Client: How can an antibody grip a site that mixes oily side chains with charged ones on bacterial holo-[acyl-carrier-protein] synthase?

Consultant: It has to cover nonpolar surface without burying charges unpartnered. Every structure and binding outcome here is computed, not measured.

Client: The target sequence is: MEIGTDIIEISRIDYLRGKYPKFCSRIFTSREIAYCEQKKYPSQHYAARFAAKESILKALGKEDIGSIPFKDLEIINGPSGKPEVYFYGKARALIQKKGIKEIKVSLSHSKNYAIAIAQIW

The starting Fv is: VH: EVQLVESGGGLVQPGGSLRLSCAASGFYFRVTTTHWVRQAPGKGLEWLGEIFTLFLFEDYADSVKGRFTISADTSKNTAYLQMNSLRAEDTAVYYCARISLHSPPFGIDYWGQGTLVTVSS VL: DIQMTQSPSSLSASVGDRVTITCRASQDTKNSVAWYQQKPGKAPKLLIYSTGHPASGVPSRFSGSGSGTDFTLTISSLQPEDFATYYCQQGSSKEDTFGQGTKVEIK

The predicted pose of the binder on its target:
């Protein structure tokens, strides 16, 4: 089975983002940061993308995720608003090594929580 | 099962140093925040500091900043509290604890049993 | 920083009583308040997270409520094993994030 899911409390992401200056730059690409910072409530969008990256890493398998930087995964909304996943560096190498053909993610949030699901073929 | 085990407590003279260890097992240590909390005899809980294990980001309570250092060795699933320039008021039971960012509950999920530090001549 | 002020500091109650403990935050906690139970010589145990969500294995007699700056832990029918000290904590792990504790004693 190649499904990963993650749930995270938005206030925890907001705390880490405010407390540690390098938190966002270590996890998110500049495109992701630009997208999130344009939103009225950036932390829920950061939290959803963090959960998406964790979901993808969980779906890739426990043995393979230890050295993959979060920035090697990029979640960008296409024109329709659907999230698309891009891979760089070590994540791209792992995708190619495993022969993975397709990865899809779905993101959602409420007032207090963000969730994500990743499915890998 | 999830376990946090503190060690390294004992009797130390004022001005001395002591290093506490917090060995973790039975959970994914990579993406958690590990906390140190102490409780002086007959007193309440006092937060001392934290380490975010993904990037080894650390922060401290003002009361111990400059004297205490938190670190982690992810290869050993172990966090450390280095205590320097110890004072009588540092006498307490020291707990390590974990806040989960990934799954419910989103509070301090697990506490060690504590290790006693006594600072006395 | 967010300070948490608990009341009362102690109370005496009988088995079967309804017990209410309150916690006031100095600033909006965004509903990230947790409650802990601690028995003598033991580590604290998480009871309630995110204001009103019981932790795994916590009896249904424990409930949390509140919003903004005012939060309450309620024990609907006190049991012998519930005599302990209770602490609130706001979700941000910053200086002095715990309340000072409320000791619940047998009458």
């Amino acid at each position: 089975m190649e499904i990963g899911t993650d749930i995270i409390e938005i206030s925890r992401i907001d705390y880490l983002r405010g407390k540690y200056p390098k938190f966002c730059s270590r996890i998110f690409t500049s495109r992701e940061i630009a997208y999130c910072e344009q939103k009225k409530y950036p932390s829920q969008h950061y939290a959803a993308r963090f959960a998406a990256k964790e979901s993808i890493l969980k779906a890739l398998g426990k043995e393979d995720i230890g050295s993959i930087p979060f920035k090697d995964l990029e979640i960008i909304n296409g024109p329709s608003g659907k999230p698309e996943v891009y891979f760089y560096g070590k994540a791209r190498a792992l995708i190619q090594k495993k022969g993975i053909k397709e990865i899809k993610v779905s993101l959602s949030h409420s007032k207090n929580y963000a969730i994500a699901i990743a499915q890998i073929w | 099962e999830v376990q946090l085990v503190e060690s390294g407590g004992g009797l130390v003279q004022p001005g001395g140093s002591l290093r506490l260890s917090c060995a973790a097992s039975g959970f994914y240590f990579r993406v958690t925040t590990t906390h140190w909390v102490r409780q002086a005899p007959g007193k309440g809980l006092e937060w001392l500091g934290e380490i975010f294990t993904l990037f080894l980001f650390e922060d401290y309570a003002d009361s111990v900043k400059g004297r205490f250092t938190i670190s982690a060795d992810t290869s050993k699933n172990t966090a450390y509290l280095q205590m320097n320039s110890l004072r009588a008021e540092d006498t307490a039971v020291y707990y390590c604890a974990r806040i989960s960012l990934h799954s419910p509950p989103f509070g301090i999920d697990y506490w060690g049993q504590g290790t006693l530090v006594t600072v006395s001549s | 920083d967010i300070q948490m002020t608990q009341s009362p500091s102690s109370l005496s109650a009988s088995v079967g009583d309804r017990v209410t403990i309150t916690c006031r935050a100095s600033q909006d906690t965004k509903n990230s308040v947790a409650w802990y139970q601690q028995k003598p010589g033991k580590a604290p145990k998480l009871l309630i997270y995110s204001t009103g969500h019981p932790a795994s294995g916590v009896p249904s007699r424990f409930s949390g409520s509140g919003s903004g700056t005012d939060f309450t832990l309620t024990i609907s029918s006190l049991q012998p094993e519930d005599f302990a000290t209770y602490y609130c904590q706001q979700g941000s792990s910053k200086e002095d994030t715990f309340g000072q504790g409320t000791k619940v004693e047998i009458k």

Consultant: Numbering is sequential along each chain, not by an antibody scheme. Binder residues carry VH or VL; unprefixed residues belong to the target.

Client: What does VH I99G + VL S93G do to affinity?

Consultant: It lowers predicted affinity sharply. VH I99 in CDR-H3 rests against R12, while VL S93 in CDR-L3 only grazes Y15. The variant cannot be placed reliably on the target. Glycines remove side chains and may loosen the loops, but neither mutation can be blamed individually.

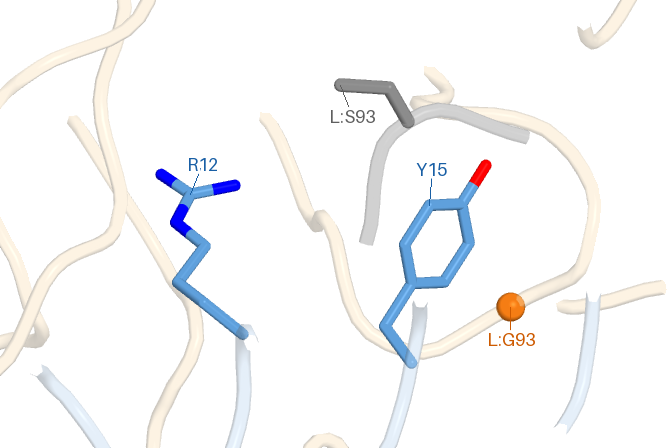
VL S93G is overlaid on the earlier pose near R12 and Y15, with the old side chain gray, the new orange and target residues blue. Dashes in these pictures mark polar contacts in a single prediction; a bond that most other predictions lack is treated as absent in the text.

Client: Give me a call on VH L54T + L101S: keep, cut, or indifferent?

Consultant: Indifferent; predicted binding is flat. In CDR-H2, threonine retains leucine's contact with F70. In CDR-H3, serine gives up packing against R12 and L16, merely brushing I8 and R12. The pose shifts, and new contacts, including VH F55 with F23, may offset the losses. The starting design stays.

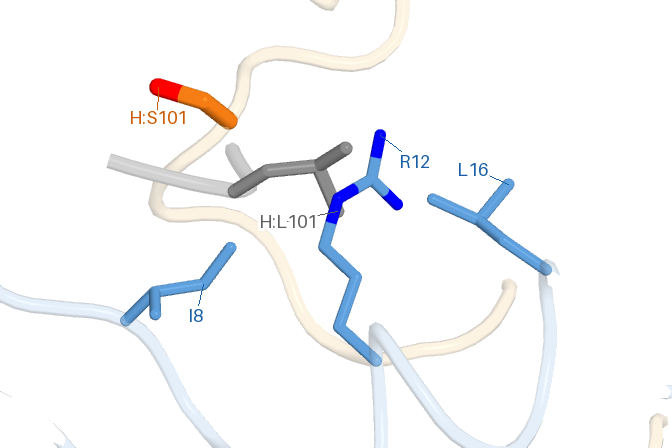
VH L101S is shown with target I8, R12 and L16.

Client: Claim: VH L54F binds better than the best design so far. Agree or disagree?

Consultant: Disagree; it is predicted to bind worse. Leucine lies against F70, whereas the phenylalanine variant has no dependable pose. Since threonine is tolerated in the previous pair, I suspect the rigid ring is too bulky.

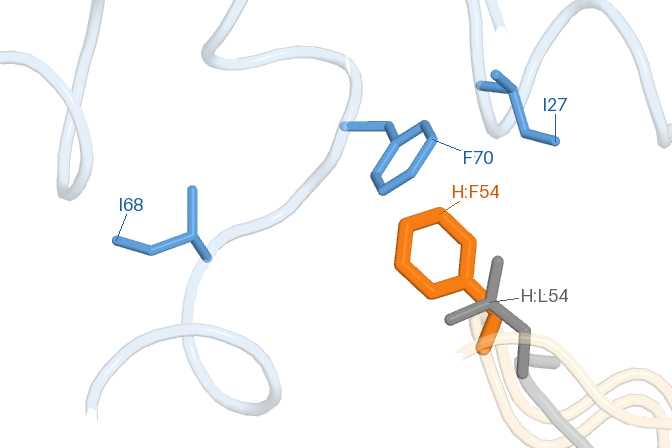
VH L54F is shown with target I27, I68 and F70.

Client: What does VH F55I + F106W do to affinity?

Consultant: It raises predicted affinity greatly, and the pose shifts. In CDR-H2, VH F55 touches R26 and I27; isoleucine keeps those and adds Y20 and F23. In CDR-H3, VH F106 contacts I8, E9 and Y113, with a backbone hydrogen bond to R12. Tryptophan instead lies against E9 and R12 and hydrogen-bonds to E9.

A compact branched chain may nestle better among the aromatics, and tryptophan offers a ring NH that phenylalanine lacks. Their contributions cannot be separated. Both carry forward in the best design so far.

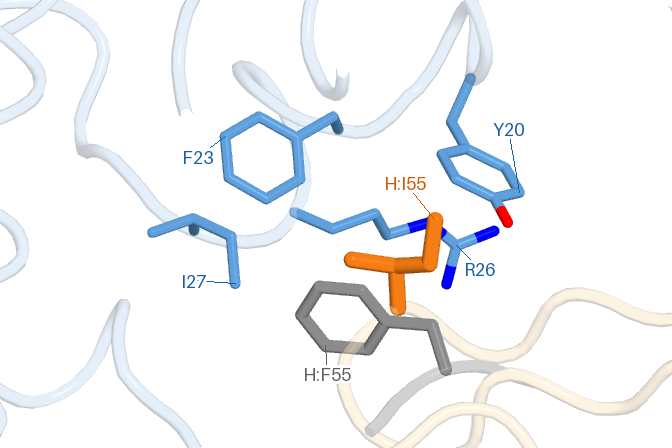
VH F55I is shown with target Y20, F23, R26 and I27.

Client: Keep or cut VH Y28Q?

Consultant: Indifferent; computed binding holds level. This CDR-H1 tyrosine now leans on K62, while glutamine only skims E54, K62 and I65. The ring's contact seems dispensable, but nothing is gained, so tyrosine stays.

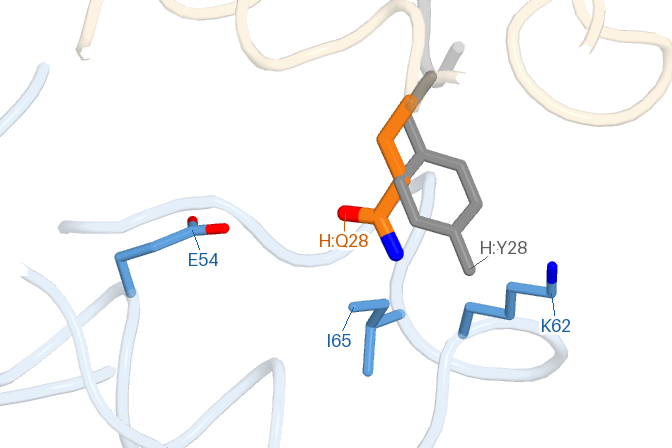
VH Y28Q is shown with target E54, K62 and I65.

Client: Claim: VL G91K improves on the best design so far. Agreed?

Consultant: No, the prediction is about equal. This CDR-L3 glycine hydrogen-bonds through its backbone to Y15 and K19. Lysine keeps the Y15 bond, loses the K19 one and finds no salt bridge. A new backbone bond from VH S103 to R12 may compensate. Glycine stays.

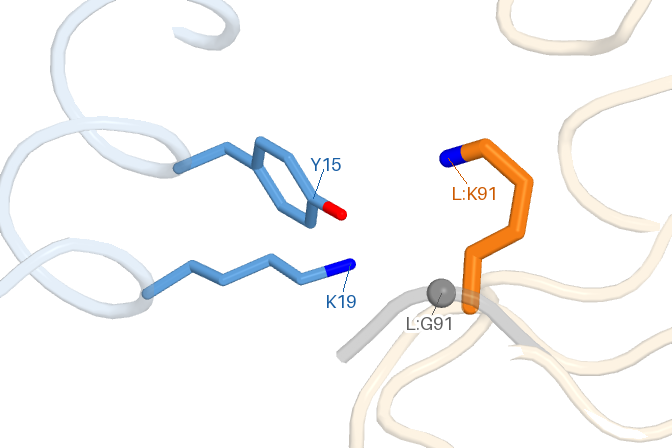
VL G91K is shown with target Y15 and K19.

Client: How does VH R30M + L101F affect affinity?

Consultant: It lowers the modelled affinity, so both are dropped. Methionine in CDR-H1 touches G66 as arginine does. Phenylalanine keeps leucine's L16 contact and backbone bond to R12, and reaches F50, which VH H102 no longer touches. Crowding by the ring or loss of arginine's charge could be responsible; the pair leaves that open.

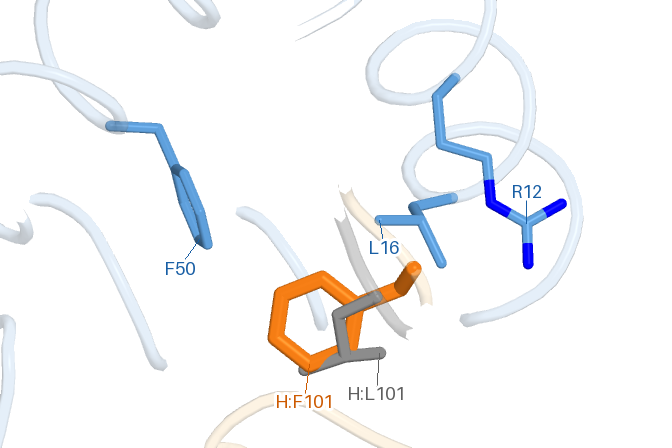
VH L101F is shown with target R12, L16 and F50.

Client: Your call on VH E58A?

Consultant: Indifferent; expected binding is unchanged. Neither glutamate nor alanine at this CDR-H2 position makes lasting contact with the target, which probably explains why the charge matters little. Glutamate stays.

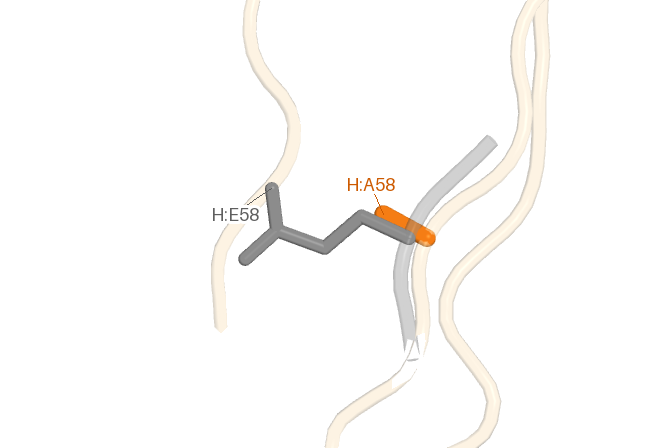
VH E58A is shown, with no target residue close enough to draw.

Client: Claim: VH T33M + VL G91H is the better binder. Agree or disagree?

Consultant: Disagree; it is predicted to be about equal. Methionine in CDR-H1 grazes Y20, just like threonine. Histidine preserves glycine's backbone bonds and adds packing and a hydrogen bond with Y15. But VH F52 loses F23 and VH W106 loses its packing with E9, so gains and losses may cancel. Neither mutation is kept.

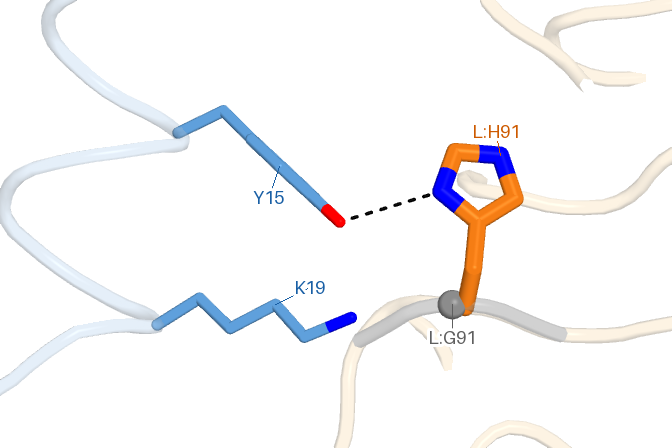
VL G91H is shown with target Y15 and K19.

Client: What happens to affinity with VH F52P?

Consultant: The predicted affinity falls. This CDR-H2 phenylalanine spans Y20 and F23; proline reaches only Y20, and VH L56 loses R26. Proline covers less surface, lacks a backbone NH and restricts the backbone, so it may distort the loop. Phenylalanine stays.

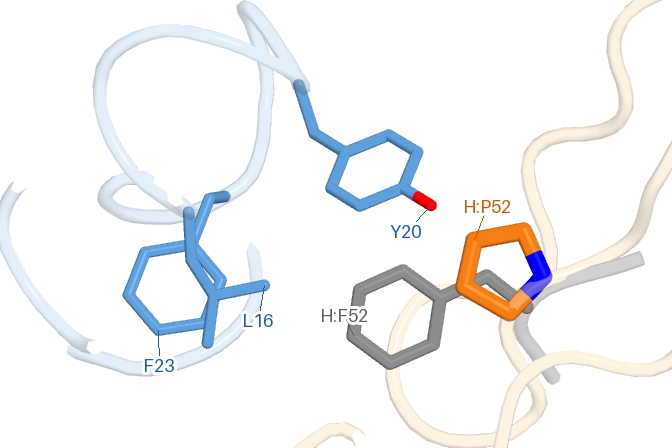
VH F52P is shown with target L16, Y20 and F23.

Client: VH L101I: keep, cut, or indifferent?

Consultant: Keep; predicted binding improves. Both isomers touch L16 and hydrogen-bond to R12 through the backbone. VH R30 moves from G66 to F70, but it also reaches F70 in variants that gain nothing, so the contacts don't explain the result. Branching nearer the backbone might steady the loop. This becomes the best design so far.

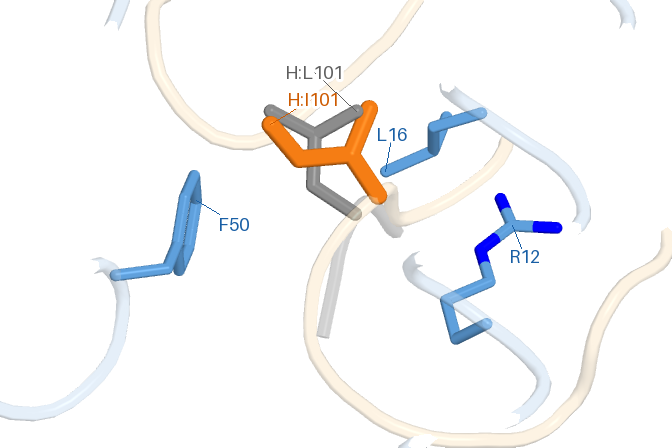
VH L101I is shown with target R12, L16 and F50.

Client: Claim: VH T33W + F57E beats the best design so far. Agreed?

Consultant: No, it is modelled to bind worse. Where threonine hardly reaches Y20, tryptophan hydrogen-bonds to it and contacts L16. Glutamate in CDR-H2 keeps phenylalanine's Y20 contact and adds a salt bridge to R26. However, VH E50 loses its hydrogen bond and packing with Y20, while gaining a K19 salt bridge. Tryptophan may displace it, or glutamate may be costly to strip of water beside Y20. Both mutations are dropped.

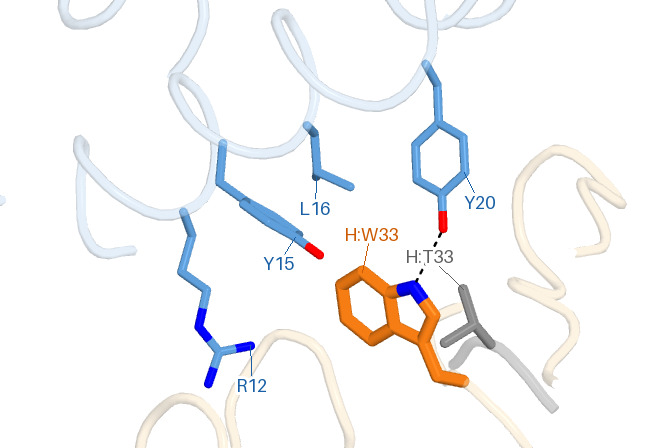
VH T33W is shown with target R12, Y15, L16 and Y20.

Client: What does VH V31T + F52L do to affinity?

Consultant: Nothing meaningful; computed affinity holds steady, and neither is kept. Valine and threonine in CDR-H1 both just brush E54. Leucine retains Y20 but loses F23, as proline does. That suggests proline's penalty comes from its shape or backbone constraint more than from the missing F23 contact.

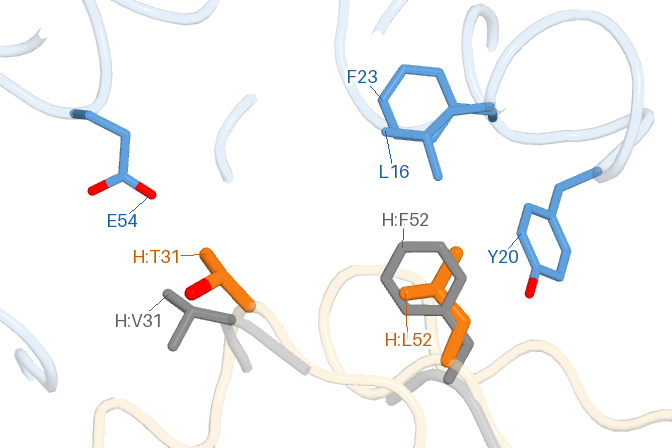
VH F52L and V31T are shown with target L16, Y20, F23 and E54.

Client: And your call on VH L54M?

Consultant: Indifferent; predicted binding is flat. Methionine keeps leucine's contacts with I27 and F70 and extends to F50. Its flexible chain may adapt where phenylalanine's ring cannot, though the extra reach brings no clear benefit. Leucine stays.

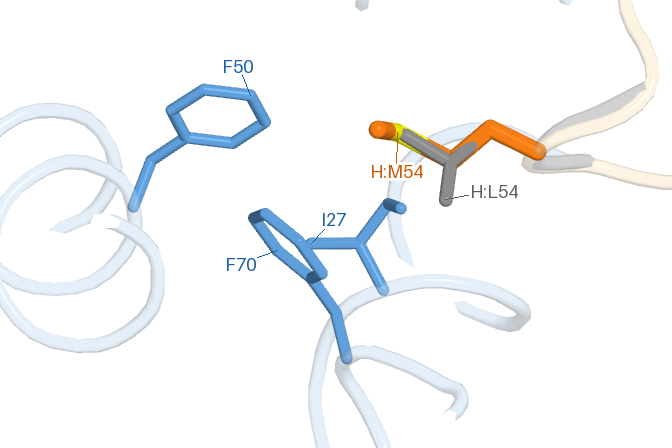
VH L54M is shown with target I27, F50 and F70.

Client: Which design is best overall?

Consultant: VH F55I + L101I + F106W, predicted to bind far better than the start, with a confidently modelled interface.

Its sequence is: VH: EVQLVESGGGLVQPGGSLRLSCAASGFYFRVTTTHWVRQAPGKGLEWLGEIFTLILFEDYADSVKGRFTISADTSKNTAYLQMNSLRAEDTAVYYCARISIHSPPWGIDYWGQGTLVTVSS VL: DIQMTQSPSSLSASVGDRVTITCRASQDTKNSVAWYQQKPGKAPKLLIYSTGHPASGVPSRFSGSGSGTDFTLTISSLQPEDFATYYCQQGSSKEDTFGQGTKVEIK

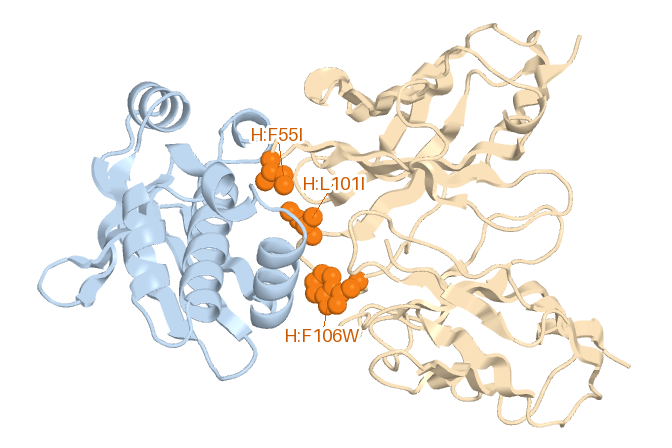
The final complex shows the target pale blue, the binder pale orange and side chains that differ from the start as orange spheres.

Client: What does this target want from a binder?

Consultant: The predictions favor nonpolar CDR-H2 side chains across Y20, F23, I27 and F70: phenylalanine or leucine at VH 52, leucine or methionine at VH 54, isoleucine at VH 55 and phenylalanine at VH 57. In CDR-H3, they favor isoleucine at VH 101 beside L16 and tryptophan at VH 106 against E9 and R12, with VH I55 and W106 supported only as a pair.

Polar partners complete the modelled interface: CDR-H3 backbone with R12, VH E50 with Y20, VH R30 with E54, VL G91 backbone with Y15 and K19, and VL D96 with K19.

The predictions argue against proline at VH 52, phenylalanine at VH 54, and the combinations VH I99G + VL S93G, VH R30M + L101F and VH T33W + F57E. Added contacts alone are a poor guide to improvement here.